The target is a DUF4365 domain-containing protein from Bacteroidota: MPNYPQRNENHVLENRSRNFLRRYLPQEWTSQDVEYDYGQDMLIEISENGEMRGLGLIIQLKASHTANVNPEFETLILRQQTYNYLWDRLEVVLLVKYVQEENEAYYKLLSEVQPPENPDQENFTIRIPKTNTISTLDWNVIVNYVREITDLKLNAVRNRRR

The starting design is a 69-residue minibinder: MMTEREQILEEMRAELESMLRKRERFERKLAAAGSKKERRRLKRRFRKQKVEFHSRFAELAKELDKVDQ

Co-folded model of the target and the binder:
């Protein structure tokens, strides 16, 4: 008797990671799931005081069933191609790693990631301190960073022409 | 007198502006390049410039995070 097709366990894990993250995102923000060749992106529009401010945030979401063996940090593996693509974006990028067995996610701003030591390697590993928990994140810190970095990028474009 | 926070932000702005100028120059030279060897050399140089920018900007971002703690 042939086996029936099984749902891909990675699909289930990915859905759980997105659902977890949406529970902690501020309710008035909007999110759109996007699946590209570069991995899972969530496009976030930040709303403040009931206003859409034109501030965007990209969340690059990864997930694992089990936690990293070292209790001080989680690991997120990123393709060199994806890293370069995300850096070229105007939007601020937040890297998020969901760990199913802990039912927790960990975060790091892409801008805080040092470039890989070998620029020719196809993948590299980013360490995310386990003190950076989504469940305790003050999203106002993210909003302030997004606002200021977005302003810096726009001003740099304008001042370049001088 | 600028605060430490304002100094970090100004350095970040300067790094962004510098990198945008390097990208523009790279694109002009790439469009004018006549050989595959020259194109490869230009891409290698620009890649190195990006790595240096990413590293410098990452240090500034970490410092900004510390000041905001």
């Amino acid at each position: 008797m042939p086996n029936y097709p099984q749902r891909n366990e990675n699909h289930v894990l990915e859905n759980r990671s997105r659902n977890f993250l949406r529970r902690y995102l501020p309710q008035e923000w909007t999110s759109q799931d996007v699946e590209y060749d570069y991995g899972q992106d969530m496009l976030i529009e930040i709303s403040e005081n009931g206003e859409m401010r034109g501030l965007g945030l990209i969340i690059q979401l990864k997930a694992s069933h089990t936690a990293n063996v070292n209790p001080e940090f989680e690991t997120l593996i990123l393709r060199q191609q994806t890293y370069n693509y995300l850096w070229d974006r105007l939007e601020v990028v937040l890297l998020v790693k969901y760990v199913q067995e802990e039912n927790e996610a960990y975060y790091k701003l892409l801008s805080e990631v040092q470039p890989p030591e070998n620029p020719d390697q196809e993948n590299f590993t980013i360490r995310i301190p386990k003190t950076n928990t989504i469940s305790t994140l003050d999203w106002n810190v993210i909003v302030n960073y997004v606002r200021e970095i977005t302003d810096l990028k726009l001003n740099a474009v304008r001042n370049r022409r001088r | 007198m600028m605060t430490e926070r304002e100094q970090i932000l100004e350095e970040m702005r300067a790094e962004l502006e510098s990198m945008l100028r390097k990208r523009e120059r790279f694109e002009r030279k790439l469009a004018a390049a006549g050989s595959k060897k020259e194109r490869r050399r230009l891409k290698r140089r620009f890649r190195k410039q990006k790595v240096e920018f990413h590293s410098r900007f990452a240090e500034l971002a970490k410092e900004l995070d510390k000041v905001d703690q």

Two binder helices cover the site. Helix 1 follows a helical stretch of the target from Glu148 through Leu152 and Ala156 to Arg160. Helix 2 meets the target's Tyr83, Trp87 and Asp88, its Ser111 and Glu112, and the loop that continues through Pro115 to Asp120.

All structures here are computer models, and all effects on binding are predicted from them rather than measured. Each variant is built on the best design so far, called the baseline.

## Variant 1: A58E

With the starting design as the baseline, A58E sharply lowers predicted affinity. Ala58, on helix 2, rests against the target's Glu112 and Gln114, whereas the variant has no reliable bound arrangement. Glutamate probably crowds this spot and brings its negative charge too near Glu112. Alanine stays.

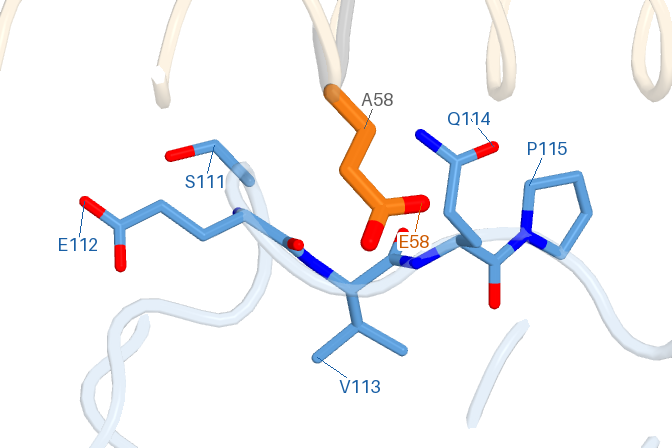
A58E overlaid on the earlier pose near target Glu112 and Gln114, with the old side chain gray, the new one orange and target residues blue. Dashes in these pictures mark polar contacts in a single prediction; the text goes by what most predictions agree on, which may be fewer bonds.

## Variant 2: F57Y

It would seem that F57Y leaves predicted affinity far lower. Phe57, on helix 2, contacts the target's Trp87 and Ser111; with tyrosine, the binder's placement becomes uncertain. The only addition is a hydroxyl, which may lack room or a hydrogen-bond partner here. Phenylalanine is retained.

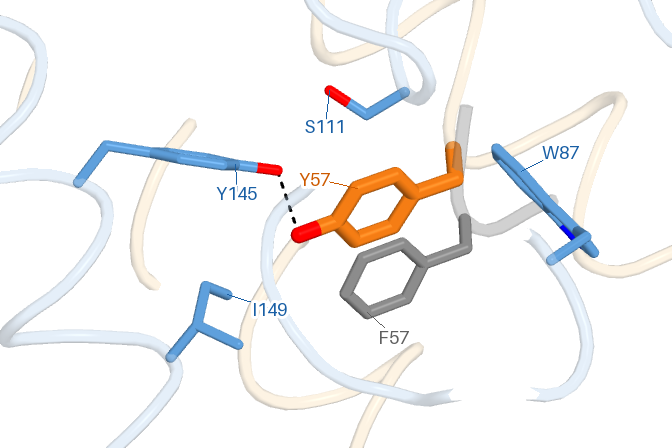
F57Y among target Trp87, Ser111, Tyr145 and Ile149.

## Variant 3: R47Y

Here's the takeaway for R47Y: predicted binding deteriorates. Arg47, on helix 2, lies against the target's Pro119 and forms a salt bridge with its Asp120. The variant yields no trustworthy complex, but neutral tyrosine cannot preserve that charge pair, a likely reason for the loss. Arginine remains.

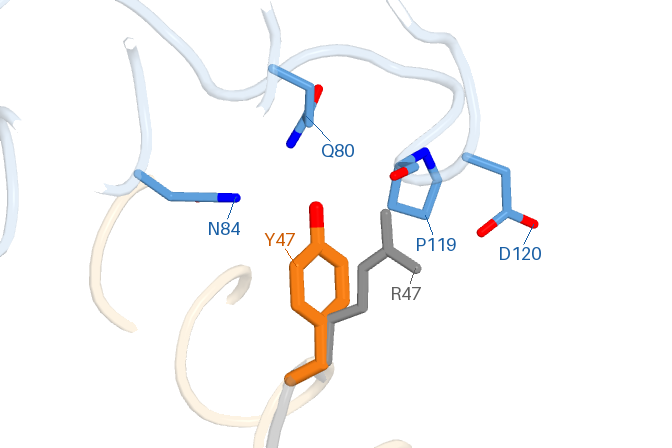
R47Y overlaid on the earlier pose near target Pro119 and Asp120.

## Variant 4: F53M and L64W

Taken together, F53M and L64W appear binding-neutral in the model. Both helix 2 positions keep their target partners, Trp87 for residue 53 and Tyr145 for residue 64, suggesting some freedom among hydrophobic side chains. Elsewhere, binder Leu9 gains contact with target Leu152, while binder Arg5 loses its salt bridge to target Glu148. Neither substitution is kept.

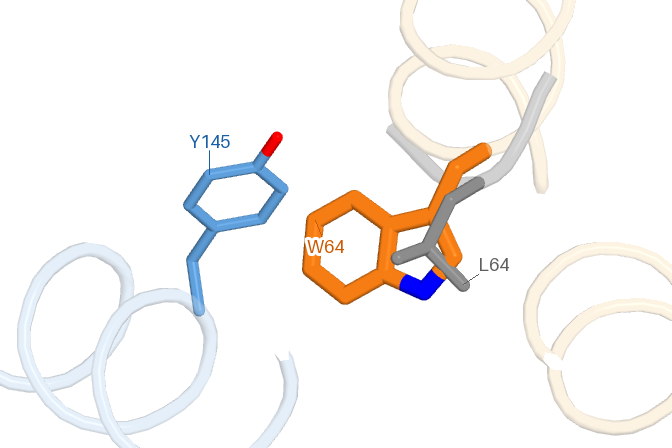
L64W beside target Tyr145.

## Variant 5: V51R and H54Q

When introduced into helix 2, V51R and H54Q improve predicted binding. Where Val51 simply touches the target's Pro115, Arg51 reaches its Pro119 and hydrogen-bonds to its Gln80 and the backbone of Pro116 and Glu117. Binder Gln54 preserves histidine's packing against target Tyr83, Trp87 and Pro115, but hydrogen-bonds to Asn84 instead of Tyr83.

Arginine's long reach and hydrogen-bond donors plausibly suit the loop's backbone carbonyls, though neither substitution can be credited alone. Both enter the baseline.

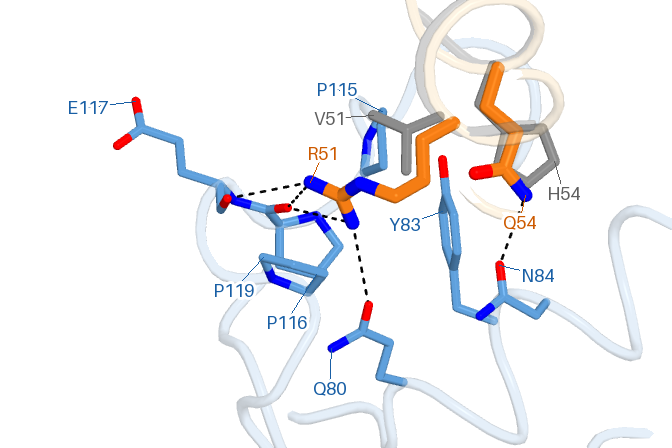
V51R and H54Q with target Gln80, Tyr83, Asn84 and the loop around Pro116.

## Variant 6: R5L

Against the new baseline, R5L greatly lowers predicted affinity. Arg5, on helix 1, forms a salt bridge with target Glu148, which leucine cannot do, and the variant finds no convincing placement. Charge may matter here, although variant 4 loses the same bridge without a net penalty, so this explanation is incomplete. Arg5 stays.

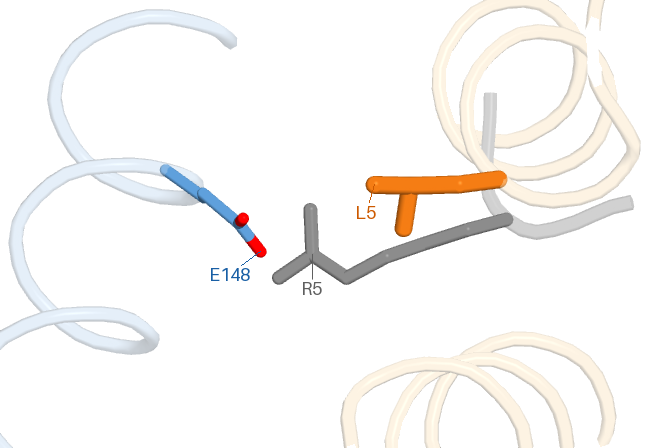
R5L beside target Glu148.

## Variant 7: R13Q

It would seem that R13Q leaves predicted affinity higher. Arginine and glutamine at this helix 1 position both lean on target Leu152, and the variant also brings binder Leu20 against target Arg160. The helix may settle better with a shorter, neutral side chain, but the local contacts do not explain the gain. Gln13 is carried forward.

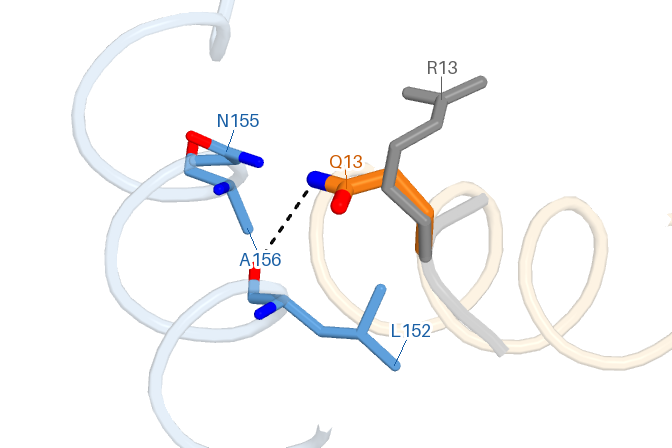
R13Q near target Leu152, Asn155 and Ala156.

## Variant 8: E17M and A61E

Here's the takeaway for E17M with A61E: predicted binding deteriorates severely. In the baseline, Glu17 on helix 1 touches target Ala156, and Ala61 on helix 2 sits against target Ser111 and Glu112. The variant gives no dependable interface. A larger, acidic residue next to Glu112 is a plausible cause, but the methionine may contribute. Both are discarded.

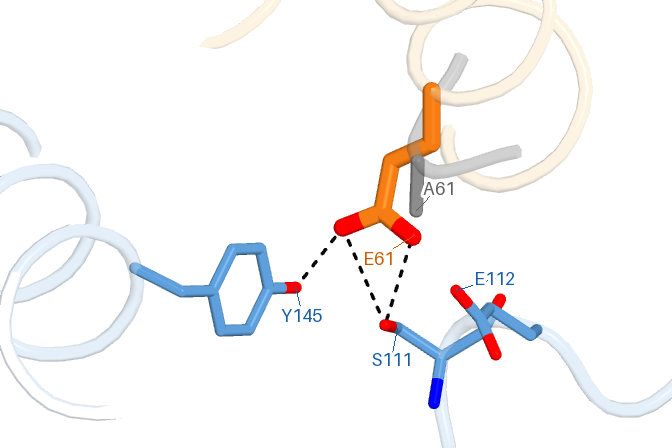
A61E near target Ser111, Glu112 and Tyr145.

## Variant 9: L16Y and K62V

As a pair, L16Y and K62V appear to favor binding in the model. On helix 1, Leu16 contacts target Leu152 and Lys153, while Tyr16 covers Lys153 and Ala156. On helix 2, Val62 keeps lysine's contact with target Glu112.

Elsewhere, binder Leu9 gains contact with target Glu148. Binder Met12 and Ser55 lose their packing against target Leu152 and Pro115, respectively, and binder Glu59 loses its hydrogen bond to target Gln114. The broad aromatic ring may fit the target helix better, but its effect is not isolated. Both substitutions join the baseline.

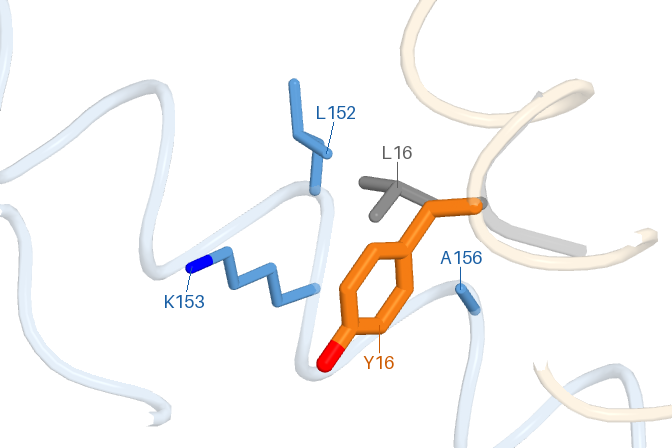
L16Y near target Leu152, Lys153 and Ala156.

## Variant 10: E17A and E59K

When introduced into this binder, E17A and E59K have no appreciable effect on predicted binding. Binder Ala17 still touches target Ala156 but gives up glutamate's hydrogen bond to Asn159, which therefore seems dispensable. Position 59, on helix 2, only grazes target Gln114 with either charge. The baseline is unchanged.

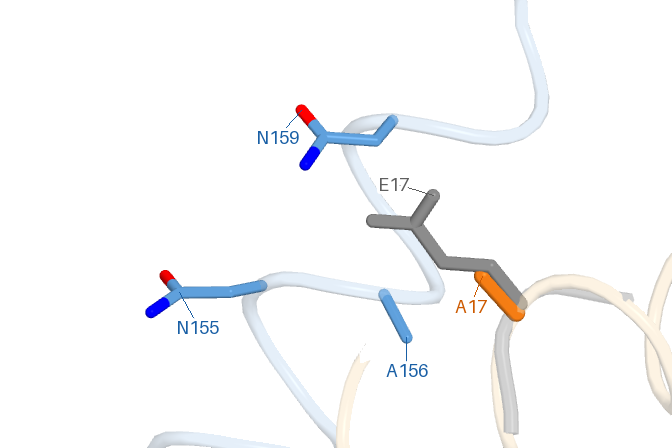
E17A near target Asn155, Ala156 and Asn159.

## Variant 11: R21G and A61S

The combination of R21G and A61S keeps predicted affinity near baseline. Position 21, on helix 1, has only marginal contact with target Arg160 either way, although binder Glu17 now meets that residue. Binder Ser61 retains alanine's contacts with target Ser111 and Glu112 and adds a hydrogen bond to the Ser111 backbone. That bond may merely repay the cost of taking a hydroxyl out of water. Neither is adopted.

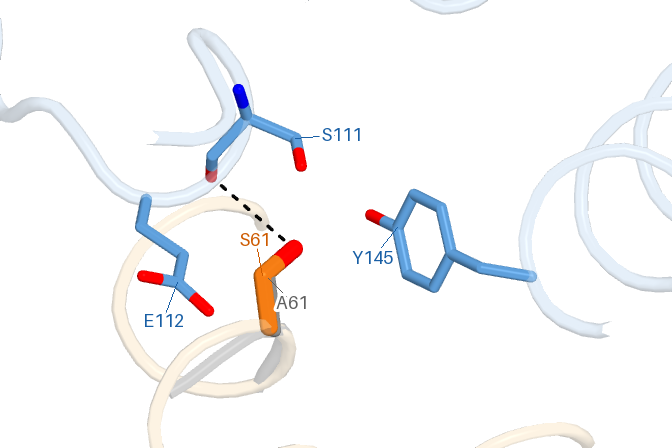
A61S near target Ser111, Glu112 and Tyr145.

## Variant 12: R51I and Q54Y

It would seem that R51I and Q54Y leave predicted affinity much lower. Binder Ile51 contacts target Pro115 and Pro119 but cannot make arginine's hydrogen bonds to Gln80 and the loop backbone. Binder Tyr54 keeps glutamine's packing partners but loses the bond to target Asn84. Although binder Ser55 regains contact with Pro115, packing apparently cannot replace this polar network. Arg51 and Gln54 stay.

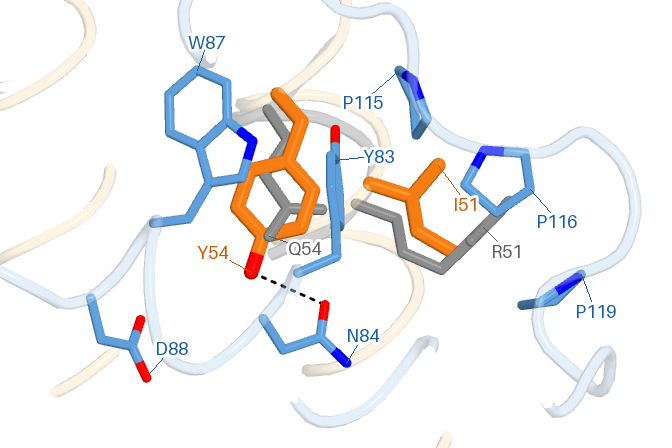
R51I and Q54Y with target Tyr83, Asn84, Trp87, Pro115 and Pro119.

## Variant 13: A61S and K66A

Here's the takeaway for A61S with K66A: predicted binding holds steady. Binder Ser61 again adds a hydrogen bond to the backbone of target Ser111. Position 66, near the end of helix 2, makes no lasting target contact as lysine or alanine, so shortening it probably matters little. The baseline stands.

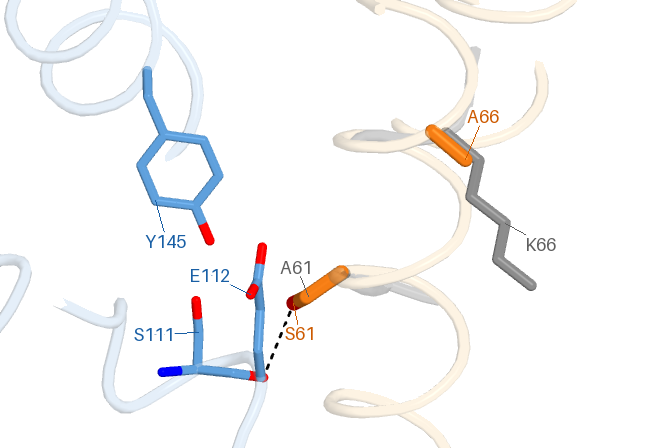
A61S and K66A, shown with target Ser111, Glu112 and Tyr145.

## Variant 14: R45H and A61S

Taken together, R45H and A61S appear neutral for predicted binding. Position 45, on helix 2, has no consistent target partner before or after, and binder Ser61 repeats its bond to target Ser111. The same result with different companions suggests that serine is tolerated but brings no advantage. Neither substitution is carried forward.

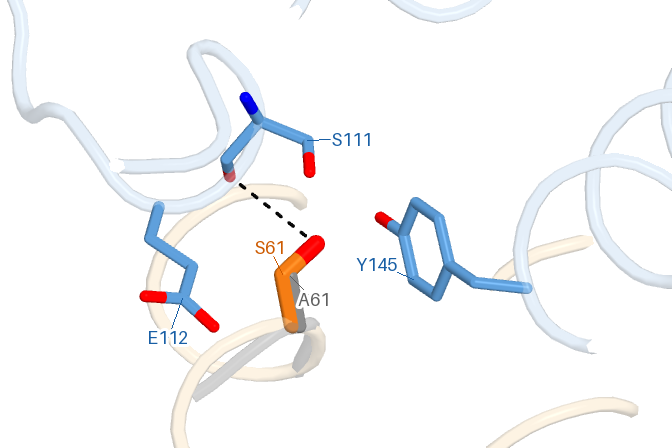
A61S alongside target Ser111, Glu112 and Tyr145.

## Variant 15: E17W

When introduced into helix 1, E17W impairs predicted binding. Tryptophan keeps the contact with target Ala156 and reaches Arg160, but loses the hydrogen bond to Asn159. Since alanine gives up that bond without evident harm in variant 10, the bulky ring is the likelier problem. Glu17 remains.

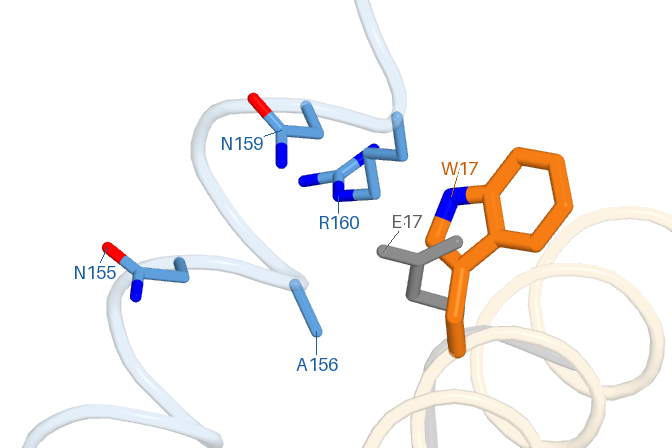
E17W near target Ala156, Asn159 and Arg160.

## Variant 16: L9Q and A61M

Relative to the baseline, L9Q and A61M lower predicted affinity. On helix 1, Leu9 rests against target Glu148, whereas Gln9 only brushes Glu148 and Leu152. Binder Met61 keeps alanine's contacts and extends to target Tyr145, and binder Arg47 gains a hydrogen bond to the backbone of target Pro119. Lost packing at position 9 or crowding at 61 could outweigh these additions. Both substitutions are dropped.

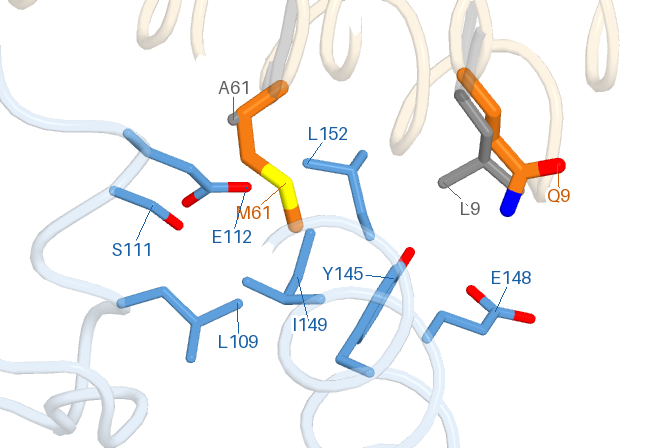
L9Q and A61M with target Ser111, Glu112, Tyr145, Glu148 and Leu152.

## Variant 17: E59K

It would seem that E59K leaves predicted affinity where it was. Glutamate and lysine both scarcely reach target Gln114. With the charge reversal now isolated, this helix 2 position looks too peripheral for its charge to matter. Glu59 stays.

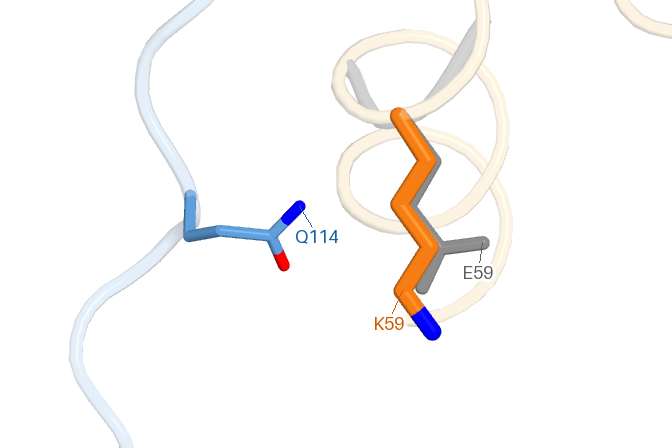
E59K beside target Gln114.

## Variant 18: Y16L and Q54Y

Here's the takeaway for Y16L with Q54Y: predicted binding deteriorates. Binder residue 16 shifts from target Lys153 and Ala156 to Leu90 and Leu152. Binder Tyr54 retains the surrounding packing but hydrogen-bonds to target Asp88 instead of Asn84. Along helix 1, Met12 gains contact with target Leu152, Gln13 bonds to that residue's backbone and touches target Asn155, and Leu9 leaves target Glu148.

Both variants containing Tyr54 lose ground, hinting that glutamine fits better, though neither tests it alone. The baseline is retained.

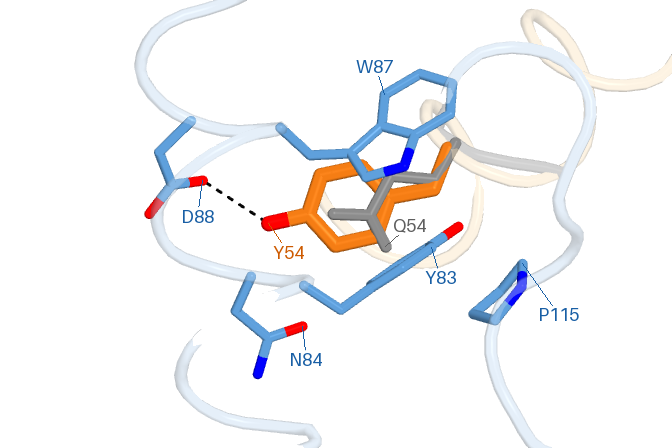
Q54Y among target Tyr83, Asn84, Trp87, Asp88 and Pro115.

## Variant 19: Q13V and S55L

In combination, Q13V and S55L appear to strongly disfavor binding in the model. Binder Val13 keeps glutamine's contact with target Leu152. On helix 2, Leu55 trades serine's hydrogen bonds to target Gln114 for packing against Pro115. Binder Arg51 also loses its bond to target Gln80, while binder Leu9 and Leu64 part from target Glu148 and Tyr145. Leucine may push the helix out of position, though valine could share the blame. Neither is kept.

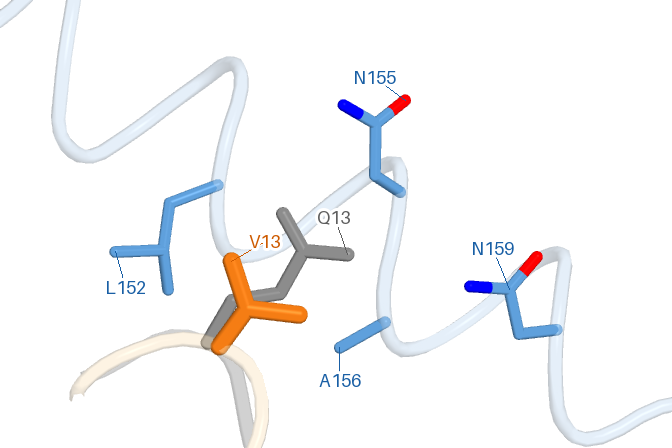
Q13V near target Leu152, Asn155, Ala156 and Asn159.

## What the predictions favor

The best design is variant 9, which carries R13Q, L16Y, V51R, H54Q and K62V and is predicted to bind far better than the start: MMTEREQILEEMQAEYESMLRKRERFERKLAAAGSKKERRRLKRRFRKQKREFQSRFAELAVELDKVDQ

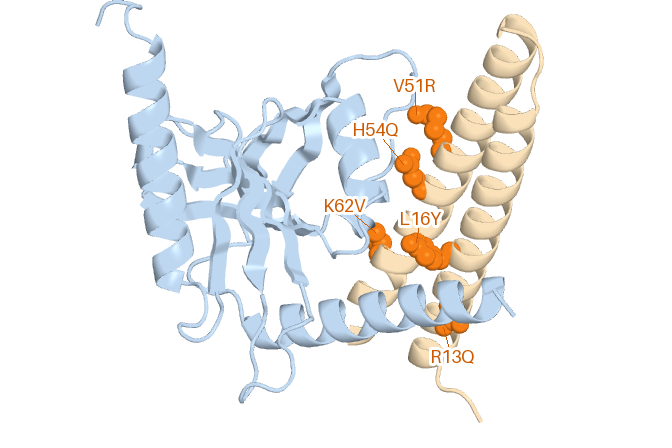
The final complex, with the target pale blue, the binder pale orange and side chains that differ from the start as orange spheres.

On helix 2, the predictions favor hydrophobic packing against the target's Trp87, with phenylalanine at 57 and apparently more latitude at 53. Beside this they favor a polar network: binder Arg47, Arg51, Gln54 and Ser55 engage the target's Gln80, Asn84 and the loop from Gln114 to Asp120. Small side chains suit the surface around target Glu112, with alanine at 58 and alanine or serine at 61.

On helix 1, the favored set is Arg5 and Leu9 against target Glu148, Gln13 against target Leu152, and Tyr16, introduced alongside Val62, against target Lys153 and Ala156. Binder Leu20 adds packing, and salt bridges link binder Arg23 and Lys50 to target Asp88 and binder Glu24 to target Arg160, though no variant tests these positions.

The predictions argue against adding acidic residues near target Glu112, a hydroxyl at binder position 57 or a bulky ring at 17, and against trading helix 2's polar contacts for hydrophobic bulk.